Fitting an antibody to a DUF2384 protein

The only tryptophan in the DUF2384 domain-containing protein from Rhodospirillales sits on a helix, just beyond a short glycine-serine-aspartate loop. This protein is our target, and the binder is an antibody Fv. All structures here are computed, and every effect on binding comes from a calculation rather than an experiment.

Target: MRRPIQSSAPTDAQREATVAKACLRAAEHLGLTNSQLADVIGISESSVSRMGKGAYLLTYGSKQYELALLFLRLFRGLDAILGSDDVASRSWLQSENTSLRGKPIDLILSVTGLNHVADYVDSRRARI

Starting binder: VH: EVKLVESGGGLVKPGGSLKLSCTASGIDVEFQWMSWVRQIPEKRLEWVASINAESELKYPDSVKGRFTISRDNVRNILYLQMSSLRSEDTALYYCARKQALDYWGQGTLVTVSS VL: DIVMTQAAFSNPVTLGTSASISCRSTKSLVNPLGFVVLYWYLQKPGQSPQLLIYQASNRASGVPDRFSSSGSGTDFTLRISRVEAEDVGVYYCAQSLEKRPTFGGGTKLEIK

Modelled complex:
């Protein structure tokens, strides 16, 4: 049995760069404005703008970094169900959802709402 | 503008291996559901591999264990490593994006023959 | 696997008239978020397949409005009004439920 040599663990800087890129790309796919992404991950809109220019990273281990991971869990769950269909993802986020008791796009702007929406999507992807 | 260009096809003997490449521009392969679909010369379309944004890999039973989809996110290239090739694997191989397969490359021909 | 069934040939049509192409799945194609994951493709001679309809009823970018699709969870119809010579080719339906896409065998559009 071949045992690959374990590569070195990513540095904090590598983790921060990976998460920043992923958040920006997920926000693009989901149709979030910079203001909405800022609210989701708990940073200022100007910080989101600077992150898009490569001038800002979320500190590994911060609350904002943890919120970004939760946002990415939501994105990846939607991608798993909807197959990278941005029209469907955006429509779902922007539509009233009776089970969640609101529009997902509004609910994800708070920590509690983001967690509920991410859990809802995870429970739905488990059926497939 | 999205562009997908497949390469790496050719003639190979049964039991052999090939690695196909799909060079992408206009999208990131890392954050897209990406697929390989083959077309048997008699018109049949058959999905053969997918990779999603979580890097979850999926294959039909006909190729599972013999084909491996992967990607190089830096170079923006999707790969299909094919091994233990059989004559029934002879087909035109396309890469396509999203589950909707909304954009297809031109395909690369794989011929498996003695 | 979900089997997609199409007739190999459409009823022949006169240019400028309507054509219909049917597709049936062995299982409802509604996904866990309520979207119908049925797609239609056209493959013109010598070309790659191109997406016409996604999510059962939405036209892909650049597809003329004379193409439309309707259907329920297992029975689907692609309709082409005012058939043109360039519409000749093979029409495939496909599904992507459960992350395991399958295609119909294709329906060749015939012109009288």
């Amino acid at each position: 049995m071949r045992r690959p040599i374990q590569s070195s663990a990513p540095t904090d800087a590598q983790r921060e760069a990976t998460v920043a890129k992923a958040c920006l790309r997920a926000a693009e796919h989901l149709g979030l404005t910079n203001s909405q992404l800022a609210d989701v991950i708990g940073i200022s809109e100007s910080s989101v703008s600077r992150m898009g220019k490569g001038a800002y990273l979320l500190t590994y281990g911060s609350k904002q970094y943890e919120l970004a991971l939760l946002f990415l869990r939501l994105f990846r769950g939607l991608d798993a169900i909807l197959g990278s269909d941005d029209v469907a993802s955006r429509s779902w986020l922007q539509s009233e959802n009776t089970s969640l008791r609101g529009k997902p796009i509004d609910l994800i702007l708070s920590v509690t709402g983001l967690n509920h929406v991410a859990d809802y999507v995870d429970s739905r992807r488990a059926r497939i | 503008e999205v562009k997908l260009v497949e390469s790496g096809g050719g003639l190979v003997k049964p039991g052999g291996s090939l690695k196909l490449s799909c060079t992408a521009s206009g999208i990131d392969v890392e954050f897209q559901w990406m697929s390989w679909v083959r077309q048997i010369p008699e018109k049949r379309l058959e999905w053969v591999a997918s990779i999603n944004a979580e890097s979850e890999l999926k294959y039909p039973d006909s190729v599972k264990g013999r084909f491996t989809i992967s990607r190089d996110n830096v170079r923006n290239i999707l790969y299909l490593q094919m091994s233990s090739l059989r004559s029934e694997d002879t087909a035109l191989y396309y890469c396509a994006r999203k589950q909707a397969l909304d954009y297809w490359g031109q395909g690369t021909l794989v011929t498996v023959s003695s | 696997d979900i089997v997609m069934t199409q007739a190999a040939f459409s009823n022949p049509v006169t240019l400028g008239t309507s054509a219909s192409i049917s597709c049936r799945s062995t299982k409802s194609l509604v996904n866990p978020l309520g979207f119908v994951v049925l797609y239609w493709y056209l493959q013109k001679p010598g070309q790659s397949p191109q997406l016409l309809i996604y999510q059962a009823s939405n036209r892909a970018s650049g597809v003329p409005d004379r193409f439309s699709s309707s259907g329920s969870g297992t029975d689907f119809t692609l309709r082409i009004s005012r058939v043109e010579a360039e519409d000749v080719g093979v029409y495939y339906c496909a599904q992507s439920l459960e992350k395991r896409p399958t295609f119909g065998g294709g329906t060749k559009l015939e012109i009288k």

Numbering is sequential along each chain. Binder residues carry a VH or VL label, and unlabelled residues belong to the target. Each design is made from the running best and compared with it.

Q: VH Ala53, in CDR-H2, rests against Asp79 and hydrogen-bonds to it through the backbone. What does VH Ala53Ile do?

A: It is predicted to bind better and becomes the running best. Isoleucine gives up the hydrogen bond but reaches Phe75 and Arg76 as well as Asp79, probably covering helix surface that alanine leaves bare.

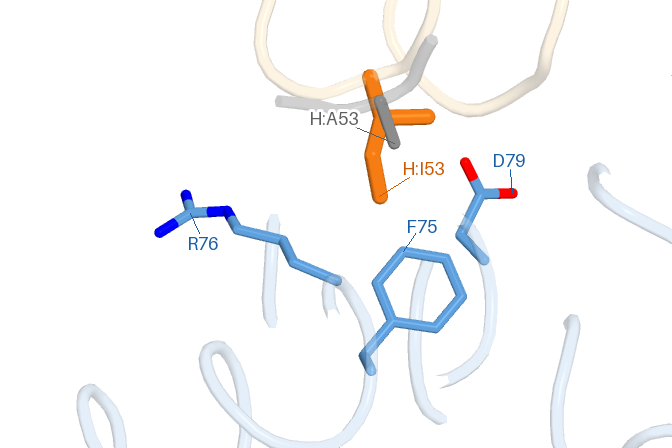
VH Ala53Ile beside Phe75, Arg76 and Asp79, with the old side chain gray, the new one orange and target residues blue. The close-ups each come from a single predicted structure, whose polar contacts are dashed; the description keeps to bonds found in a majority of the models.

Q: VH Asp28 forms a salt bridge with Arg25. In CDR-L1, VL Leu33 contacts Ile81, Leu82, Trp92 and Arg124, while VL Phe35 meets Leu82, Ala88 and Trp92. How does VH Asp28Arg with VL Leu33Asp/Phe35Gln fare?

A: The calculation strongly disfavors it. No reliable bound arrangement emerges, so the new contacts are unknown. Placing a positive charge beside Arg25 and polar groups on a hydrophobic patch could both contribute.

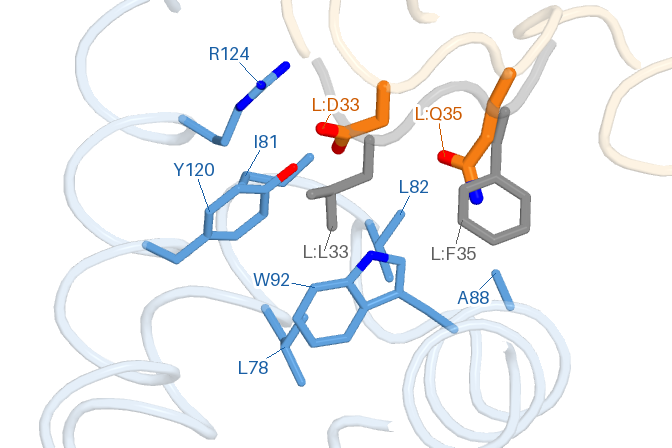
VL Leu33Asp/Phe35Gln, overlaid on the earlier design's pose near Ile81, Leu82 and Trp92.

Q: VH Glu54 lies against Arg76 and pairs with Arg125. VL Asn31 grazes Ile81 and Leu82, and VL Pro32 contacts Ile81, Arg124 and Ile128. What about VH Glu54Lys with VL Asn31Phe/Pro32His?

A: Predicted binding is far worse. Lysine puts a like charge next to Arg125. Phenylalanine meets Ile81, but histidine only skims the target, and neighboring VL Leu33 loses Ile81, Leu82 and Arg124. Repulsion and disturbed packing are both plausible causes.

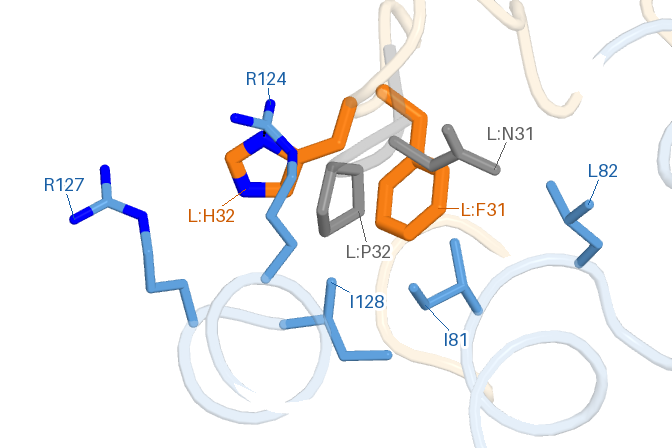
VL Asn31Phe/Pro32His with Ile81, Leu82, Arg124, Arg127 and Ile128.

Q: VH Phe31, in CDR-H1, lies across Lys21, Ala22 and Arg25. VH Lys98, in CDR-H3, touches Ser84 and pairs with Asp86. What happens when VH Phe31Met/Lys98Pro joins VL Pro32Asn, at the proline beside Arg124?

A: The design underperforms badly in silico. Methionine contacts Arg25 and Phe75, and asparagine holds Arg124, but the new proline finds no lasting partner. The Asp86 salt bridge goes, as does the backbone bond from VH Gln99 to Gly83, suggesting that a disrupted CDR-H3 is part of the cost.

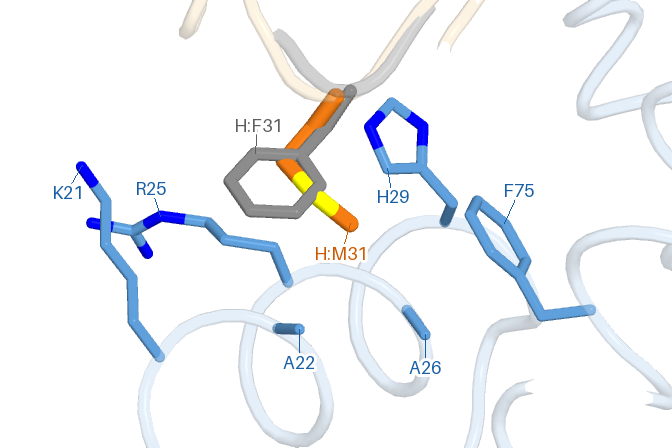
VH Phe31Met among Lys21, Ala22, Arg25, His29 and Phe75.

Q: Besides touching Ile81, Arg124 and Ile128, VL Pro32 bonds to Arg124 through its backbone. What does VL Pro32Ser do?

A: Predicted binding is about the same, and proline stays. Serine keeps that bond and adds one to the Arg124 backbone, perhaps offsetting the lost packing on Ile81 and Ile128.

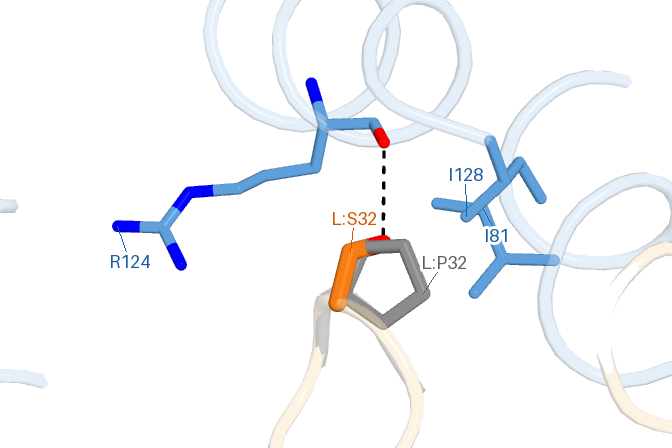
VL Pro32Ser beside Ile81, Arg124 and Ile128.

Q: VH Phe31Trp with VL Pro32Tyr enlarges the rings facing Lys21, Ala22 and Arg25 on one side and Ile81, Arg124 and Ile128 on the other. How does the pair do?

A: It is predicted to bind worse. Tryptophan trades Lys21 for Phe75 and drops a backbone bond to His29, while tyrosine trades Ile81 for Arg127. The salt bridge from VH Glu30 to Lys21 also disappears, so the added bulk may unsettle nearby contacts.

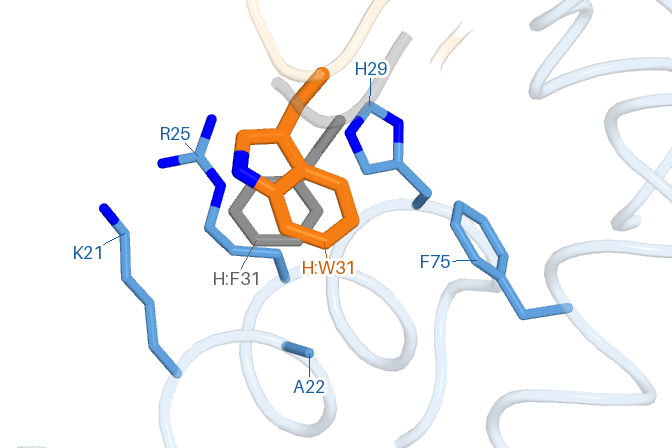
VH Phe31Trp with Lys21, Ala22, Arg25, His29 and Phe75.

Q: VH Gln99 sits on Gly83, bonded backbone to backbone, whereas VH Lys58 and VL Asn58 have no consistent target contact. What comes of VH Lys58Tyr/Gln99Thr with VL Asn58Leu?

A: The calculation favors it, and all three mutations carry forward. Threonine adds a hydrogen bond to the Gly83 backbone, and VH Trp33 gains bonds to Asp79. Tyrosine makes no steady contact, and leucine just brushes Val87. A snugger fit around the loop is a likely explanation, though no mutation is isolated.

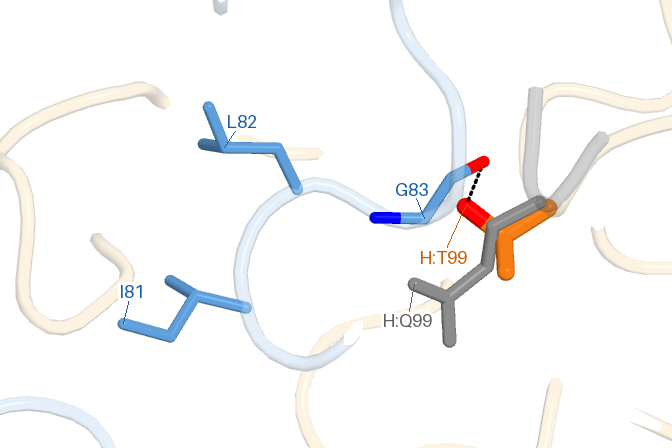
VH Gln99Thr next to Ile81, Leu82 and Gly83.

Q: VH Phe31 covers Lys21, Ala22 and Arg25, VL Phe35 covers Leu82, Ala88 and Trp92, and VL Leu58 brushes Val87. What about VH Phe31Leu with VL Phe35Leu/Leu58Ile?

A: This design is heavily disfavored by the calculation. VL Leu35 keeps the same partners and VL Ile58 settles on Val87, but VH Leu31 retains only Arg25. VH Glu30 loses Lys21, and VH Ile53 loses Phe75 and Arg76, hinting at a loosened VH side.

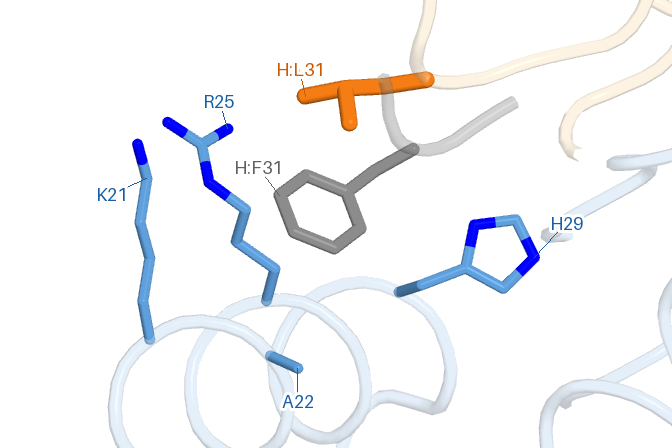
VH Phe31Leu facing Lys21, Ala22, Arg25 and His29.

Q: VL Leu33 nestles among Ile81, Leu82, Trp92 and Arg124, and the framework residue VL Tyr54 lies on Asp85 and Val87. How does VL Leu33Thr/Tyr54His fare?

A: It is predicted to bind much worse. Histidine keeps Val87 and hydrogen-bonds to Asp85, but threonine hardly reaches Ile81 and Leu82. The smaller, more polar side chain probably covers this greasy patch poorly.

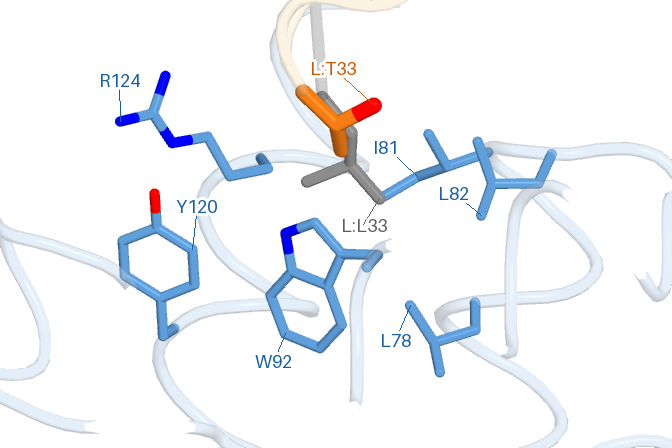
VL Leu33Thr with Ile81, Leu82, Trp92 and Arg124.

Q: What does VH Phe31Leu do alone, replacing the ring that spans Lys21, Ala22 and Arg25?

A: It underperforms in silico. Leucine again touches only Arg25, and the backbone bond to His29 is gone. A flat ring seems better suited to this helix face. The drop is smaller than with VL Phe35Leu/Leu58Ile included, so that pair probably adds its own cost.

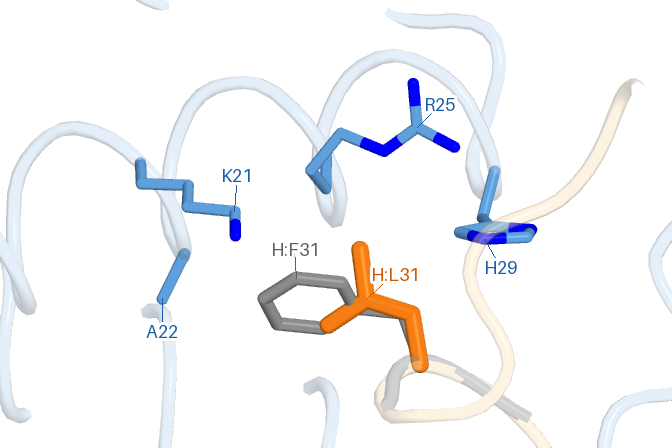
VH Phe31Leu beside Lys21, Ala22, Arg25 and His29.

Q: In the running best, VH Gln32 makes only glancing contact with Ser84. What follows from VH Gln32Pro?

A: The calculation disfavors it. Proline grazes Ser84 too, but adjacent VH Phe31 loses Lys21 and its bond to His29. Proline restricts the backbone, which may shift its neighbor out of place.

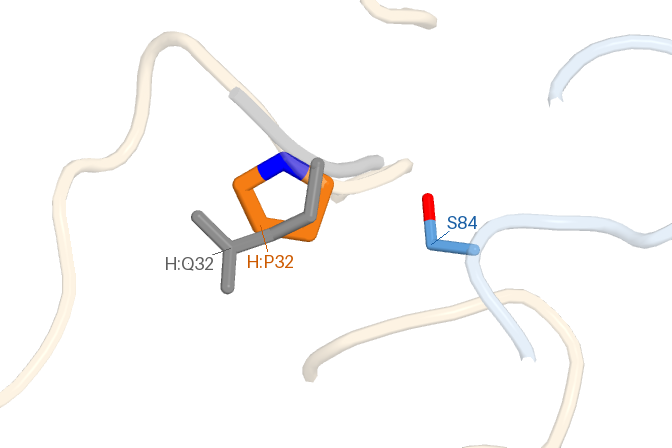
VH Gln32Pro near Ser84.

Q: VL Pro32 still touches Ile81, Arg124 and Ile128. How does VL Pro32Ser behave in the current running best?

A: The calculation finds little difference, and the mutation is not kept. As before, serine exchanges some packing for hydrogen bonding to the Arg124 backbone, apparently an even trade.

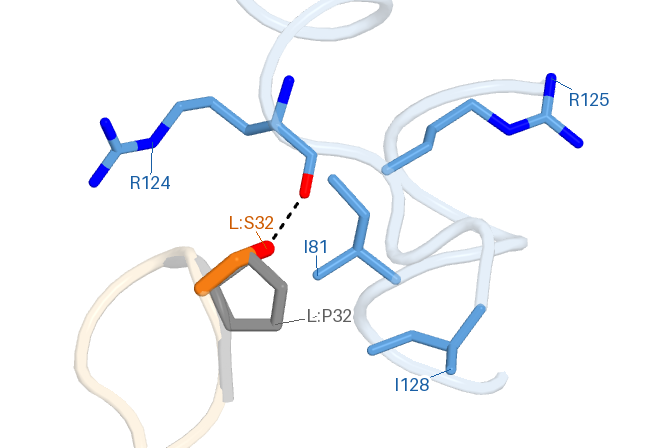
VL Pro32Ser with Ile81, Arg124, Arg125 and Ile128.

Q: In CDR-L3, VL Lys99 skims Ala80 and Ile128, and VL Pro101 has no stable target contact. What does VL Lys99Gly/Pro101Met do?

A: It outperforms the running best in silico and takes its place. Neither new residue steadily touches the target, yet VH Trp33 gains Ala80 and VL Asn31 settles against Ile81. The benefit looks indirect, and the contacts do not reveal which mutation is responsible.

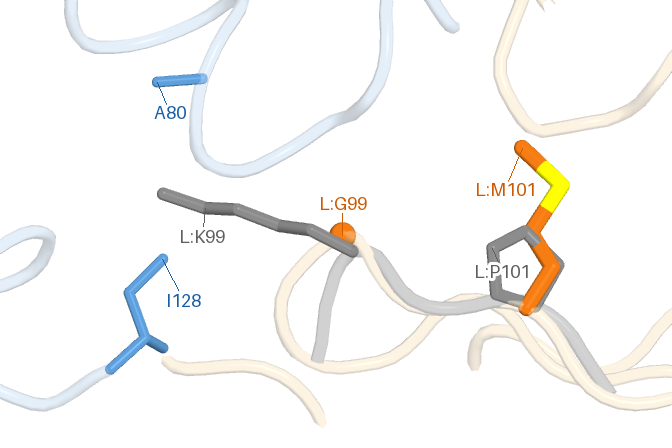
VL Lys99Gly/Pro101Met with Ala80 and Ile128.

Q: VL Pro32Arg puts a long, charged side chain where proline meets Ile81, Arg124 and Ile128. What is the result?

A: Predicted binding is essentially unchanged, so the running best stands. Arginine lies against Arg124 and Ala126, which may make up for the contacts it gives away.

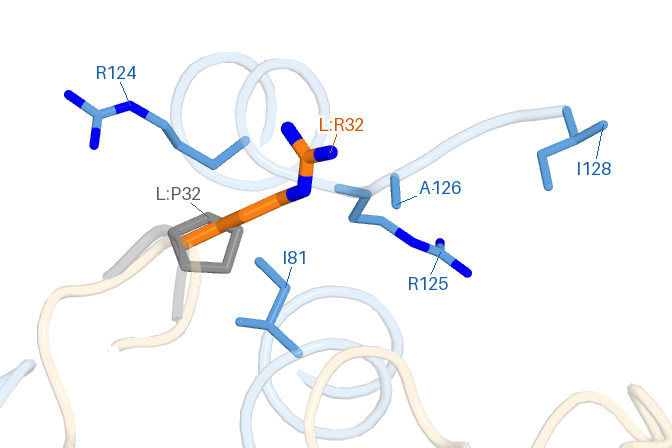
VL Pro32Arg among Ile81, Arg124, Ala126 and Ile128.

Q: VL Asn31 now rests on Ile81, while VL Leu33 contacts Ile81, Leu82, Trp92 and Arg124. How does VL Asn31Lys/Leu33Ile do?

A: The pair is predicted to bind worse. Lysine bonds to the Ile81 backbone, but isoleucine keeps only Ile81. VL Pro32 loses packing on Arg124 and Ile128, and VL Phe35 loses Trp92, suggesting that CDR-L1 sits less closely.

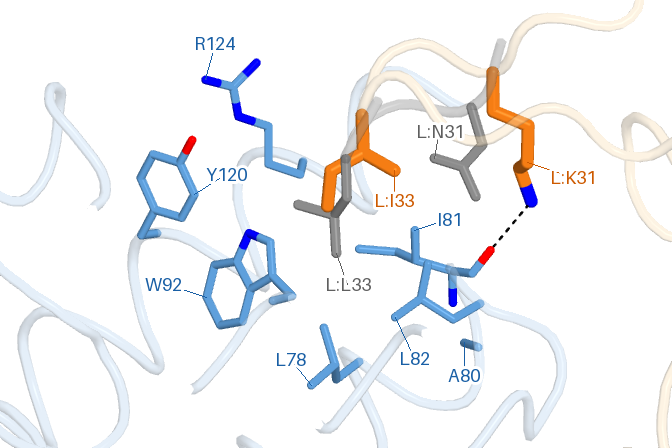
VL Asn31Lys/Leu33Ile near Ile81, Leu82, Trp92 and Arg124.

Q: VH Trp33, in CDR-H1, lies over Ala80 and Gly83 and hydrogen-bonds to Asp79 and Ser84. What happens with VH Trp33Arg?

A: It underperforms by a wide margin in silico. Only the backbone bond to Ser84 survives, and no salt bridge forms with Asp79. Tryptophan offers a broad, rigid face along with a hydrogen-bond donor, a combination that flexible arginine apparently cannot replace.

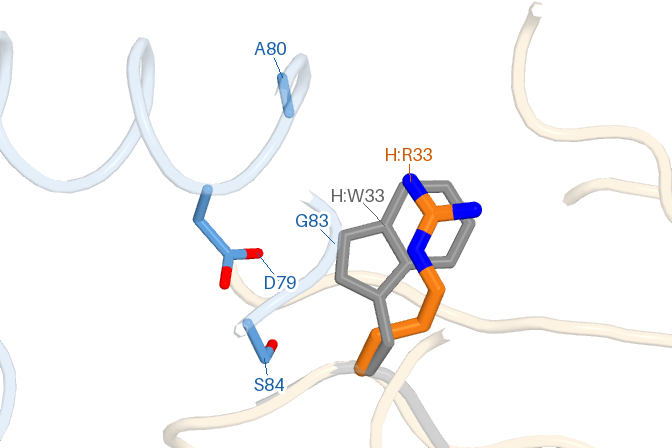
VH Trp33Arg with Asp79, Ala80, Gly83 and Ser84.

Q: VL Leu33 and VL Phe35 share Leu82 and Trp92, with the ring also touching Ala88. What about VL Leu33Ile/Phe35Gly?

A: It is disfavored by the calculation. Here isoleucine keeps all of leucine's partners, while glycine has no side chain to offer. The missing ring is the likelier cause, even though VL Gln55 picks up Ala88.

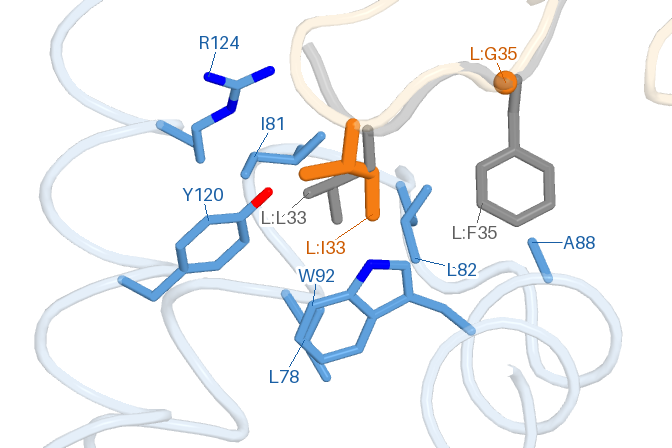
VL Leu33Ile/Phe35Gly beside Ile81, Leu82, Ala88 and Trp92.

The best design overall combines VH Ala53Ile/Lys58Tyr/Gln99Thr with VL Asn58Leu/Lys99Gly/Pro101Met, and it is predicted to bind far better than the starting antibody.

Final binder: VH: EVKLVESGGGLVKPGGSLKLSCTASGIDVEFQWMSWVRQIPEKRLEWVASINIESELYYPDSVKGRFTISRDNVRNILYLQMSSLRSEDTALYYCARKTALDYWGQGTLVTVSS VL: DIVMTQAAFSNPVTLGTSASISCRSTKSLVNPLGFVVLYWYLQKPGQSPQLLIYQASLRASGVPDRFSSSGSGTDFTLRISRVEAEDVGVYYCAQSLEGRMTFGGGTKLEIK

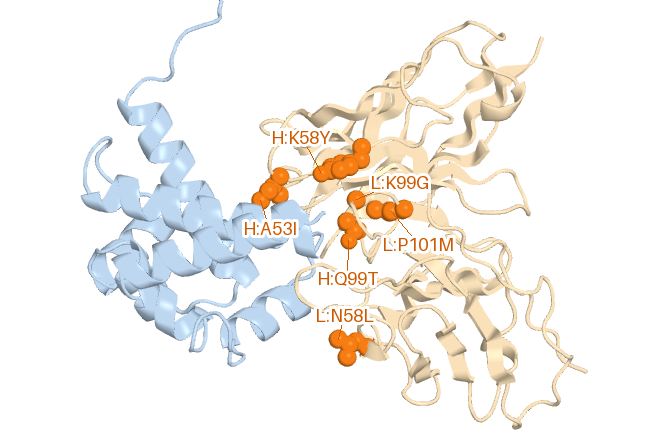
The final complex, with the target pale blue, the binder pale orange and side chains that differ from the start as orange spheres.

Along the target's stretch from Phe75 to Ser84, the predictions favor close packing supported by hydrogen bonds. Single mutations back tryptophan at VH 33 and isoleucine at VH 53, as well as phenylalanine at VH 31 against the Lys21 to Arg25 helix. Threonine at VH 99 appears to suit the Gly83 backbone, and the patch of Ile81, Leu82 and Trp92 appears to want sizeable hydrophobic residues, with leucine at VL 33 and phenylalanine at VL 35. That evidence comes from combined mutations, as does the support for glycine and methionine at VL 99 and VL 101.

Around these contacts, the favored designs keep charges complementary: VH Asp28 faces Arg25, VH Glu30 faces Lys21, VH Glu54 and VH Glu56 face Arg125, and VH Lys98 faces Asp86. VL 32 is forgiving, accepting serine or arginine with little computed change. The predictions argue against replacing the rings at VH 31 and VH 33 or putting proline at VH 32. Less directly, they also discourage proline at VH 98, positive charges at VH 28 and VH 54, and small or polar side chains against the Trp92 patch.